Editing a nanobody against a bacterial Clp R domain-containing protein

The target was a Clp R domain-containing protein from bacteria.

Target sequence: MTGPEPLRLTEILTTSSAVANYLGQPEVTAGHMLSAIAILRGEMTMESLGRPVSPLVSRIQGGGGAEPRVRELAQRWFARLGGDVGAALDDVQLASFLEELYGLTSET

Starting nanobody, with each chain numbered sequentially: QVQLVESGGGLVQPGGRLRLSCAASGFNISHFIMQWYRQSPGTERELVAAISADGGSTDYGDSVKGRFTISRDNAKTTVYLEMNSLKPEDTATYYCSASFPLLGYWGRGTQVTVSS

Structure prediction before any mutation:
């Protein structure tokens, strides 16, 4: 069942990077990605994370900064969605994505 | 599955030219920043050229400006490096790279040797 517009992989990945950047942290963690999804779902705001620590730095290089397991999750879902960052996750897919993501946080 | 494969390397004389290709399979490069890096034995990889997802912005390493041109053909999922006026110091393994937040992929490289 859809309610609000479904989330796209590109939104999840870019917002995750923006959360880490906002907090001045060099690597995207599972916590950053959970916060990103909450922001995208309208459940919190970026400002609720506190004051920004560091300005955004422009990037032209290979890979994004992420913890290895978070990068692997992103790569796995990229492949599952046909190699298209513009692909939307339906409710079942988003639930599976979140289950994998919560699994990463419980391992810390 | 998701792969970048470089081709077009070889042996060429100083002053010569080569065109490298980087073919992507298993994904659409249209949202990715595409880059060429190179590495000689005993050195770190260095950026040679970069091109934005829409092709509107390019950047080059200082040692190759004016001699190398990066381009992309998103319909063919391929990125190119046109190398002109080659010098012995351009001898290296050349690597293609695709970058998007949290996603990064590298090819295995193609050898370019510039020698008289």
């Amino acid at each position: 069942m859809t309610g609000p517009e479904p989330l796209r992989l590109t939104e999840i990945l870019t917002t995750s990077s923006a959360v880490a950047n906002y907090l001045g942290q060099p690597e995207v963690t599972a916590g950053h990605m959970l916060s990103a999804i909450a922001i995208l779902r309208g459940e919190m705001t970026m400002e609720s994370l506190g004051r920004p620590v560091s300005p955004l730095v422009s990037r032209i290089q290979g890979g994004g900064g992420a913890e290895p397991r978070v990068r692997e999750l992103a790569q796995r879902w990229f492949a599952r969605l046909g190699g298209d960052v513009g692909a939307a996750l339906d409710d079942v897919q988003l639930a599976s994505f979140l289950e994998e993501l919560y699994g990463l946080t419980s391992e810390t | 599955q998701v792969q970048l494969v470089e081709s077009g390397g070889g042996l060429v004389q100083p002053g010569g030219r080569l065109r490298l290709s980087c073919a992507a399979s298993g994904f659409n490069i249209s949202h990715f920043i595409m880059q060429w890096y190179r590495q000689s034995p005993g050195t770190e990889r260095e950026l040679v050229a970069a091109i934005s997802a829409d092709g509107g912005s390019t950047d080059y390493g200082d040692s190759v400006k004016g001699r190398f041109t990066i381009s992309r053909d998103n319909a063919k999922t391929t990125v190119y490096l046109e190398m002109n006026s080659l010098k012995p110091e351009d001898t290296a393994t050349y690597y293609c790279s695709a970058s998007f937040p949290l996603l990064g992929y590298w090819g295995r490289g193609t050898q370019v040797t510039v020698s008289s």

All structures and binding effects were computed, and none was measured.

Round 1. The edit was Tyr105Lys in the binder's CDR3, where the tyrosine lay against Gln75 and Phe78 on a target helix. The predicted verdict was a large loss. The variant could not be placed reliably on the target, perhaps because a flexible, charged lysine could not replace a flat ring beside Phe78. The starting design remained the parent sequence.

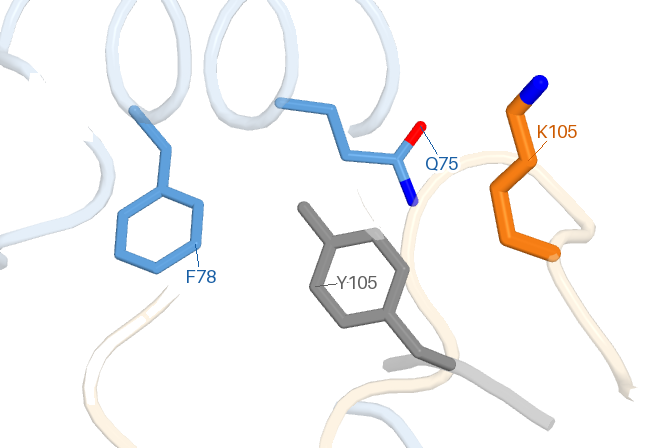
Tyr105Lys beside target Gln75 and Phe78, with the old side chain gray, the new one orange and the target's residues blue. Each close-up shows one of several predicted models, with close polar atoms joined by dashes; the description keeps to bonds found in a majority of the models.

Round 2. Leu102Ile changed a CDR3 leucine that touched target Leu13, Val28 and Ala74. With this edit applied, predicted binding went up. Isoleucine kept Leu13 and Val28, exchanged Ala74 for Ala66, and formed a backbone-to-backbone hydrogen bond with target Gly63. Moving the branch closer to the backbone probably improved the fit without sacrificing hydrophobicity. This variant became the parent sequence.

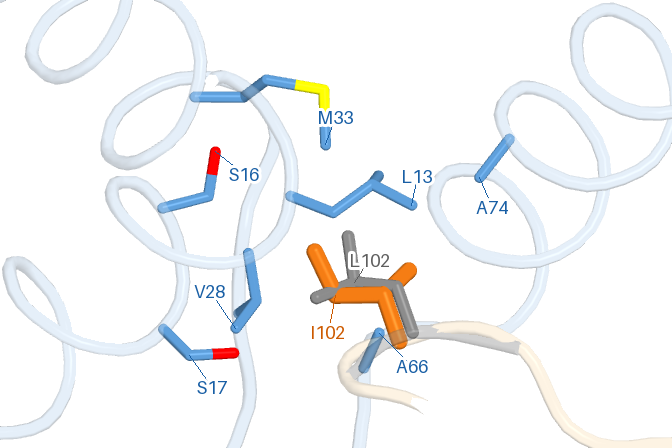
Leu102Ile among target Leu13, Val28, Ala66 and Ala74.

Round 3. Pro101Phe replaced a CDR3 proline resting on target Thr14. Affinity was expected to stay about where it was. Phenylalanine kept Thr14, reached target Ile60 and made a main-chain hydrogen bond with target Gly64. Binder Ile33 and Ile102 gained contacts, but binder Phe100 lost Thr14, so gains and losses may have cancelled. The edit was not carried forward.

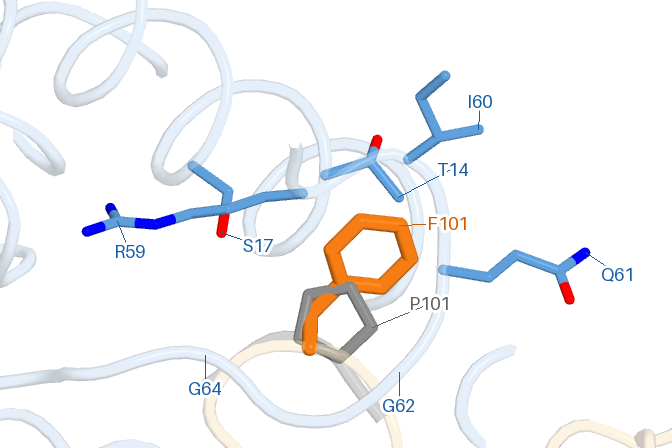
Pro101Phe near target Thr14, Ile60 and Gly64.

Round 4. Gly26Leu changed a CDR1 glycine that grazed target Gly82 and Gly83, and Leu103Ser changed a CDR3 leucine seated among target Leu13, Ala74, Gln75 and Phe78. Once both were introduced, the nanobody became a much weaker predicted binder. No dependable complex emerged, and the pair was dropped. A small polar serine probably left a hydrophobic space unfilled, although neither edit was tested alone.

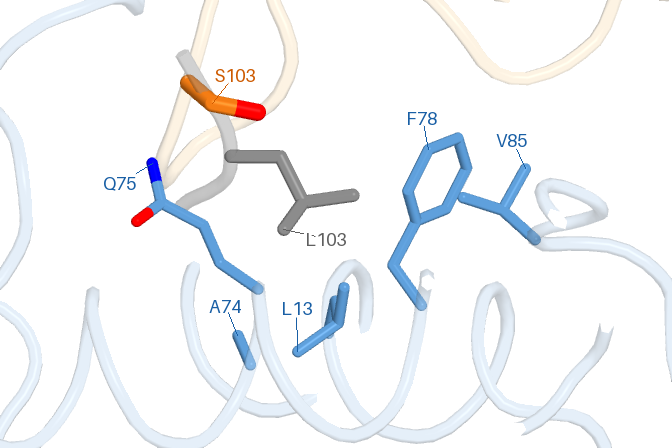
Leu103Ser among target Leu13, Ala74, Gln75 and Phe78.

Round 5. Phe27Tyr added a hydroxyl to a CDR1 ring touching target Phe78 and Gly83, while Leu103Phe enlarged the leucine beside target Leu13, Ala74, Gln75 and Phe78. The computed verdict was a large loss, and the parent sequence stood. Both residues kept their partners, and Phe103 also reached target Val85, so the contacts did not explain the result. Crowding at 103 or a poorly accommodated hydroxyl at 27 may have contributed.

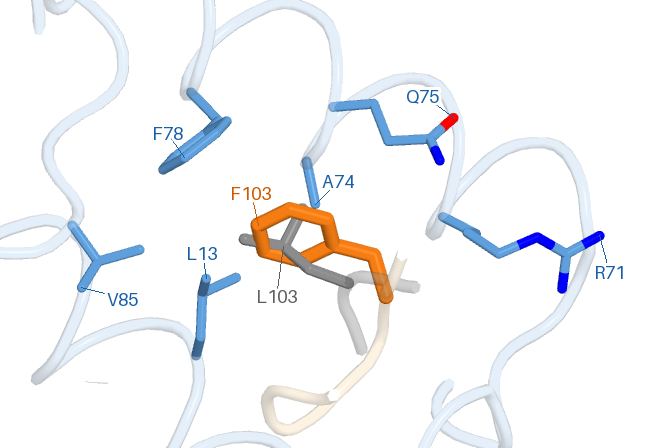
Leu103Phe with target Leu13, Ala74, Phe78 and Val85.

Round 6. Asn28Phe replaced a CDR1 residue whose backbone hydrogen-bonded to that of target Gly83, and Ser99Glu replaced a CDR3 serine that only brushed target Gly63. With the pair applied, modelled binding rose. Phe28 preserved the backbone bond and leaned on target Asp84, while Glu99 lay against target Gly62 and hydrogen-bonded to the Gly63 backbone. The longer side chains probably reached these two target loops better, though the credit could not be divided. Both edits entered the parent sequence.

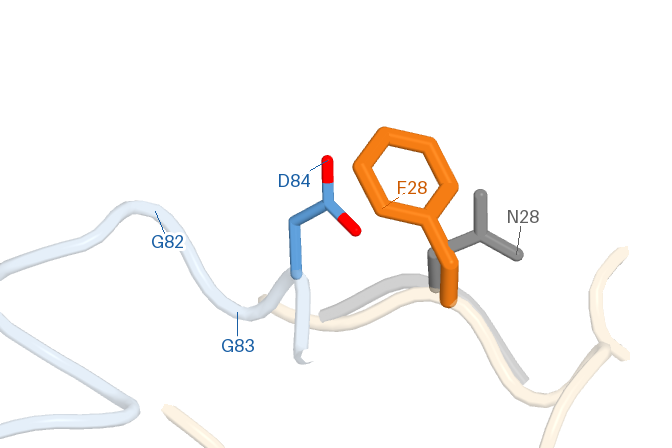
Asn28Phe beside target Gly82, Gly83 and Asp84.

Round 7. Gly26Tyr and Ile33Arg both lay in CDR1, where the glycine skimmed target Gly82 and Gly83 and the isoleucine had no lasting target partner. Affinity was predicted to increase. Tyr26 still only skimmed the same glycines and Arg33 found no stable partner, so direct contacts offered no explanation. Both edits were carried into the parent sequence.

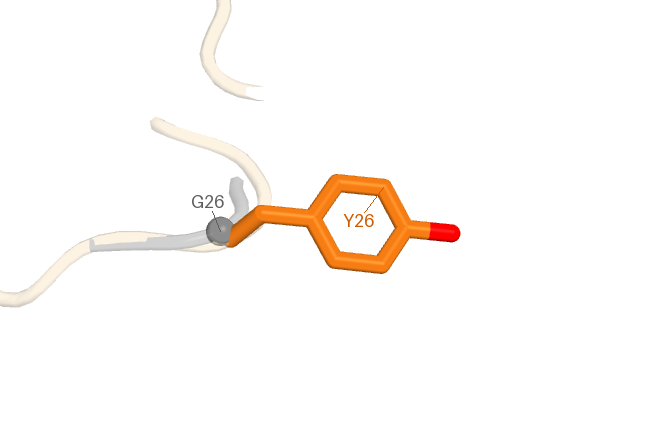
Gly26Tyr, with no target residue near enough to be drawn.

Round 8. Phe28Asn reverted the residue beside target Gly83 and Asp84, and Ile102Trp enlarged the one touching target Leu13, Val28 and Ala66. Once these were introduced, the nanobody bound far more weakly in the prediction. Asn28 kept both partners and added a hydrogen bond to Asp84. Trp102 spread to target Met33, Gly65, Val70, Arg71 and Ala74 and hydrogen-bonded with target Leu13, Ser17 and Arg71, while binder Phe27 lost target Gly83. The bulky indole may have shifted the binder despite its extra contacts. Neither edit was kept.

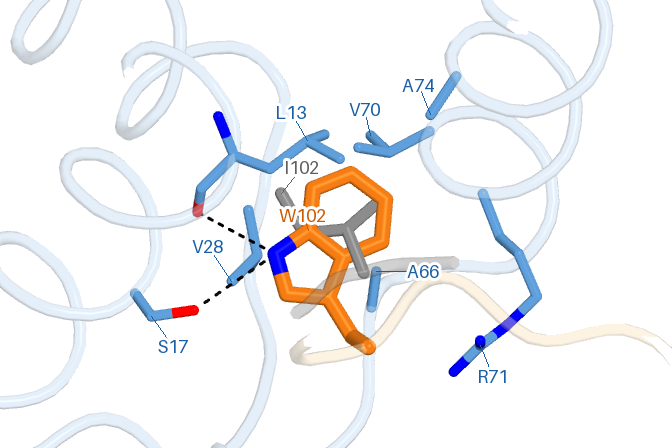
Ile102Trp among target Leu13, Ser17, Val28, Val70 and Arg71.

Round 9. Ile102Leu restored leucine where isoleucine met target Leu13, Val28 and Ala66, and Tyr105Ser removed the ring lying on target Gln75 and Phe78. The predicted verdict was a heavy loss, and the parent sequence was retained. The model settled on no trustworthy arrangement. Leucine had been the less favored residue in round 2, and losing the ring probably added to the cost.

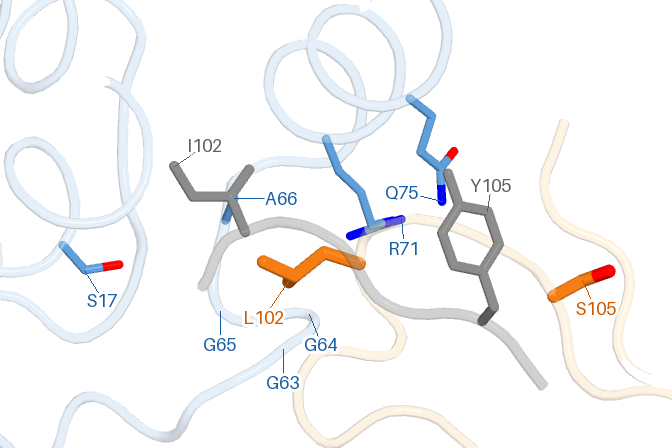
Ile102Leu and Tyr105Ser with target Gly63, Ala66, Arg71 and Gln75.

Round 10. Phe100Lys replaced a CDR3 ring contacting target Thr10, Leu13, Thr14 and Val85, and Ile102Leu again changed the residue beside target Leu13, Val28 and Ala66. With both applied, computed binding fell sharply. The bound position became uncertain, and the edits were discarded. Lysine likely brought a charge into a largely nonpolar patch, though its effect was not separated from the reversion.

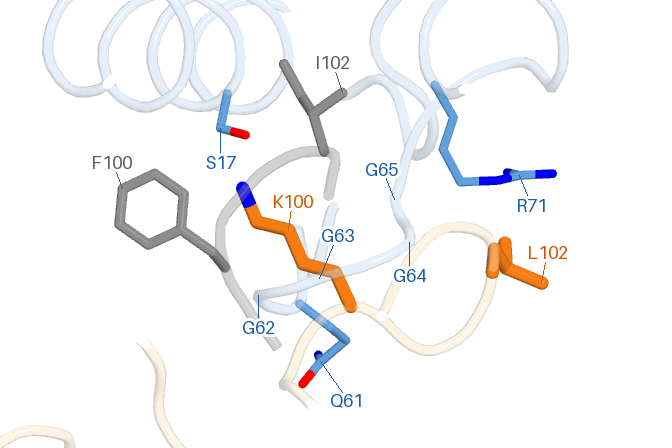
Ile102Leu and Phe100Lys near target Ser17, Gln61, Gly63 and Arg71.

Round 11. Phe100Ser alone replaced the same ring on target Thr10, Leu13, Thr14 and Val85. Affinity was expected to decrease greatly. Serine held no persistent contact, and binder Phe32 lost Val85. New contacts from binder Glu99 to target Gln61 and from binder Pro101 to target Leu13 did not compensate. This isolated edit suggested that the ring was a hydrophobic anchor, and the parent sequence kept it.

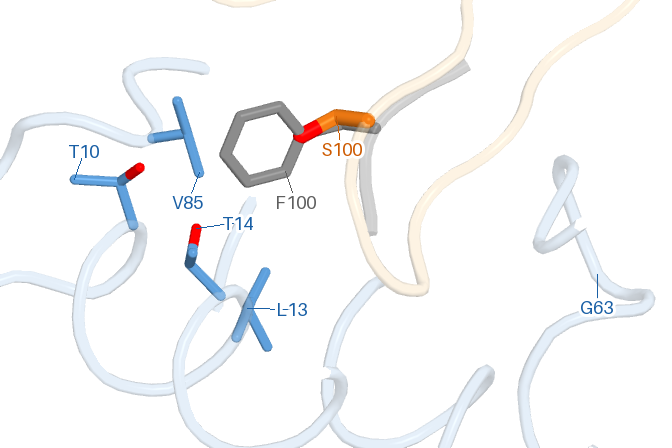
Phe100Ser with target Thr10, Leu13, Thr14 and Val85.

Round 12. Phe27Tyr and Tyr105Asn changed two rings on target Phe78, the first also touching target Gly83 and the second target Gln75. Once they were introduced, the design became a far weaker modelled binder. It had no well-defined placement and was set aside. The short polar asparagine probably could not cover the helix as tyrosine had, but the hydroxyl at 27 could also have mattered.

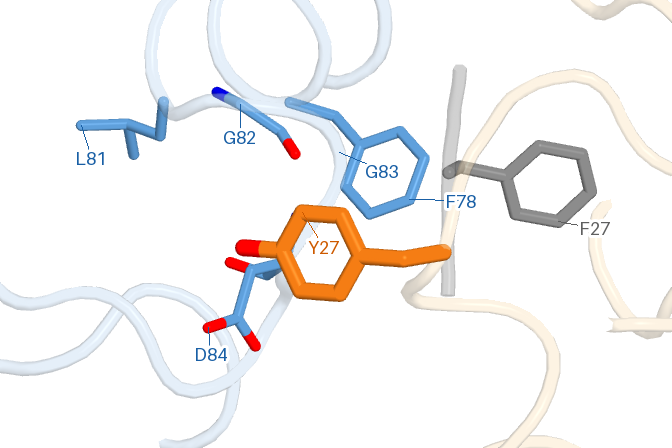
Phe27Tyr near target Phe78, Leu81 and Gly83.

Round 13. Leu103Glu put an acidic side chain where leucine touched target Leu13, Ala74, Gln75 and Phe78. The computed verdict was a large loss, leaving the parent sequence unchanged. No reliable bound structure was found, and burying a carboxylate among mostly nonpolar residues was the likely cost. Together with rounds 4 and 5, this suggested a site suited to leucine's size and hydrophobicity.

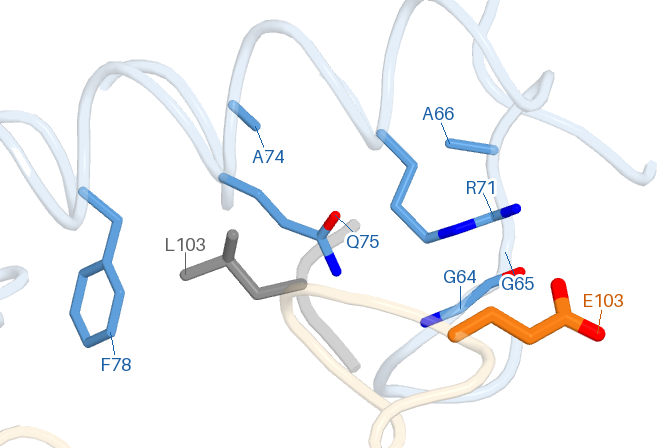
Leu103Glu beside target Arg71, Ala74, Gln75 and Phe78.

Round 14. Glu99Arg reversed the charge lying against target Gly62 and Gly63, and Ile102Trp replaced the isoleucine on target Leu13, Val28 and Ala66. With these applied, predicted binding dropped steeply. Arg99 only grazed Gly62. Trp102 again reached further, to target Met33, Val70, Arg71 and Ala74, and hydrogen-bonded to target Ser17, but binder Pro101 lost target Thr14. Tryptophan may have displaced its CDR3 neighbors, and arginine may have loosened the loop contact. Both edits were dropped.

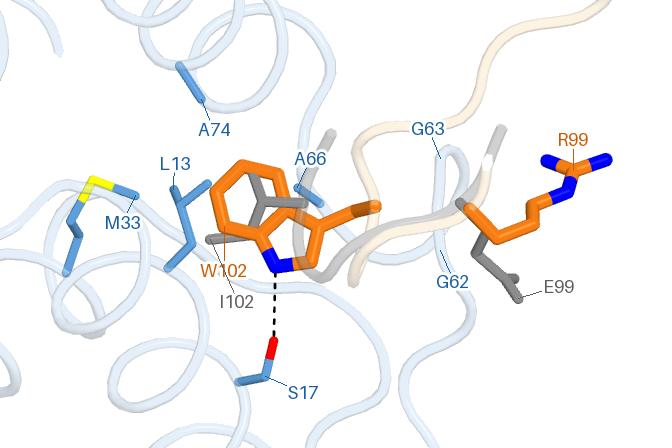
Ile102Trp and Glu99Arg with target Leu13, Ser17, Met33, Gly62 and Gly63.

Round 15. Pro101Ser changed the proline on target Thr14, and Tyr105Val changed the tyrosine on target Gln75 and Phe78. Affinity was predicted to decrease, and the parent sequence stood. Ser101 hydrogen-bonded to target Ser17 and the Leu13 backbone, and binder Ile102 gained target Arg71 and Ala74, but Val105 made no consistent contact. The new interactions may have partly offset the missing ring.

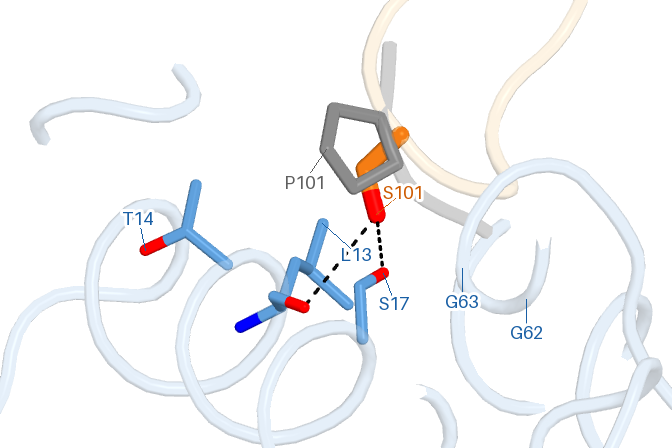
Pro101Ser beside target Leu13, Thr14 and Ser17.

Round 16. Glu99Lys replaced the glutamate against target Gly62 and Gly63, and Pro101Phe replaced the proline on target Thr14. Once both were introduced, the nanobody became a weaker predicted binder. Lys99 moved to target Gly64, and Phe101 touched target Thr14 and Ser17. Binder Ile102 gained target Arg71 and Ala74, while binder Phe32 lost target Val85. Since Pro101Phe alone had been neutral in an earlier parent sequence, lysine was the likelier cause. Neither edit was retained.

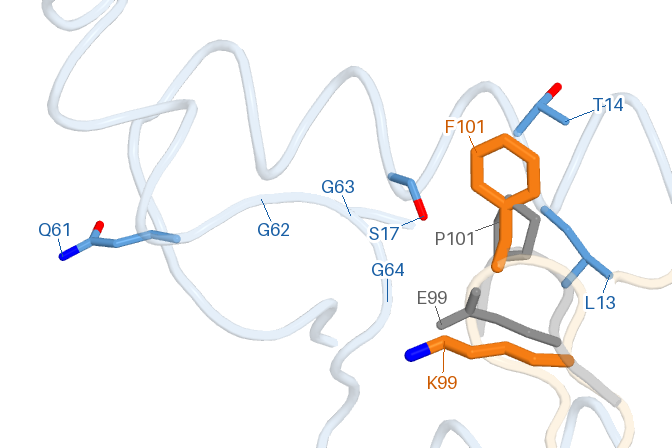
Pro101Phe and Glu99Lys near target Thr14, Ser17, Gly62 and Gly64.

Round 17. Phe32Val shrank a CDR1 residue spanning target Phe78 and Val85, and Glu99Asn shortened the side chain against target Gly62 and Gly63. The modelled verdict was a large loss. Neither new residue stayed in contact with the target, and binder Phe100 lost target Thr14, although binder Ile102 gained a backbone hydrogen bond with target Gly64. Both replacements probably lacked reach, with their shares unknown. The parent sequence was kept.

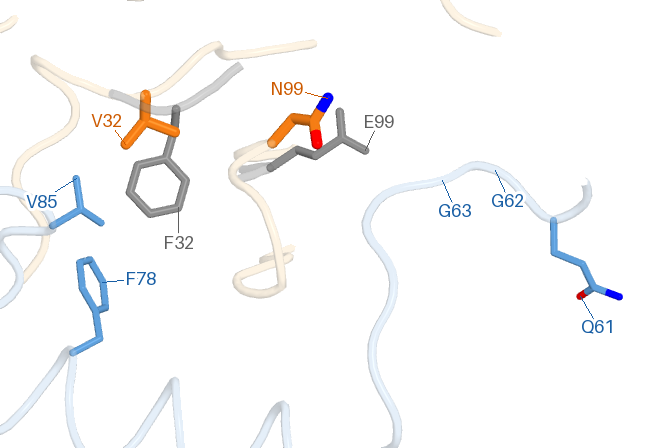
Glu99Asn and Phe32Val with target Gly62, Gly63, Phe78 and Val85.

Round 18. Tyr105Glu exchanged the ring on target Gln75 and Phe78 for an acidic side chain. With this applied, expected binding went far down, and the edit was rejected. No convincing complex formed in the model. Because lysine had fared similarly, the missing aromatic surface probably mattered more than the sign of the charge.

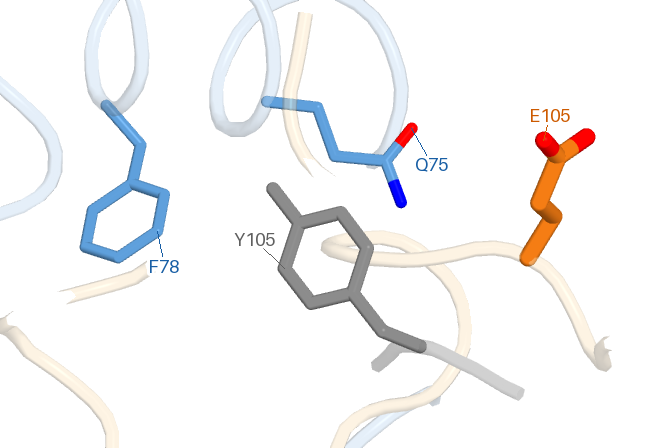
Tyr105Glu beside target Gln75 and Phe78.

Round 19. Phe28Tyr added a hydroxyl to the residue on target Gly83 and Asp84, and Ile102Pro replaced the isoleucine on target Leu13, Val28 and Ala66. Affinity was predicted to fall greatly. Tyr28 kept the same contacts, whereas Pro102 traded Val28 for target Met33. Binder Phe32 lost target Val85, and binder Pro101 lost target Thr14. A second consecutive proline may have distorted CDR3, though it was not tested alone. The pair was not adopted.

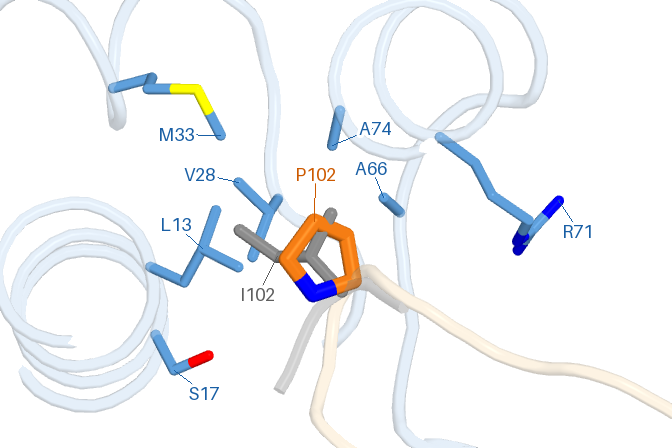
Ile102Pro among target Leu13, Val28, Met33 and Ala66.

The best design was the parent sequence from round 7, carrying Gly26Tyr, Asn28Phe, Ile33Arg, Ser99Glu and Leu102Ile. It was predicted to bind far better than the starting nanobody, and its interface was modelled with confidence.

Final sequence: QVQLVESGGGLVQPGGRLRLSCAASYFFISHFRMQWYRQSPGTERELVAAISADGGSTDYGDSVKGRFTISRDNAKTTVYLEMNSLKPEDTATYYCSAEFPILGYWGRGTQVTVSS

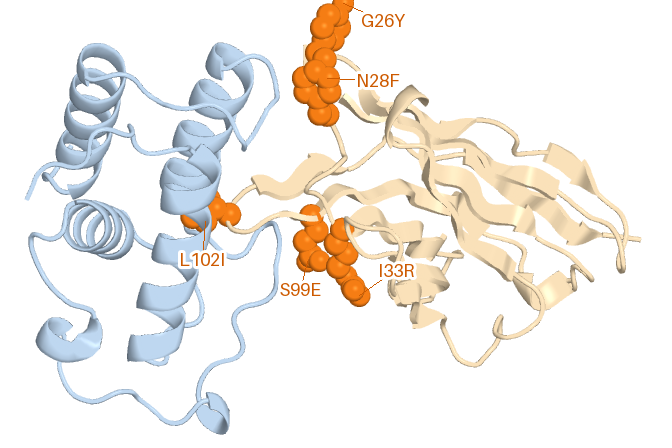
The whole final complex, with the target pale blue, the binder pale orange and the side chains that differ from the start as orange spheres.

The predictions favored a hydrophobic CDR3 fitted closely to the target's helices. Binder Phe100 covered target Thr10, Leu13, Thr14 and Val85, binder Leu103 sat among target Leu13, Ala74, Gln75 and Phe78, and binder Tyr105 lay over Gln75 and Phe78. At binder position 102, isoleucine was preferred to leucine beside target Leu13, Val28 and Ala66. Binder Val2, Phe27 and Phe32 completed the cluster around target Phe78, while the backbones of binder Phe28 and Gly104 hydrogen-bonded to target Gly83 and Gln75, respectively.

Along the target's loops, the predictions favored glutamate at binder position 99 together with phenylalanine at 28. Tyr26 and Arg33 helped as a pair for no evident structural reason, and position 101 tolerated phenylalanine. Single edits argued against serine at 100, glutamate at 103 and either charge at 105. Paired edits argued, less directly, against tryptophan or proline at 102, a larger or smaller residue at 103, positive charge at 99, and removing the ring at 32 or 105. Overall, the predictions favored preserving the size and shape of the hydrophobic anchors over simply adding contacts.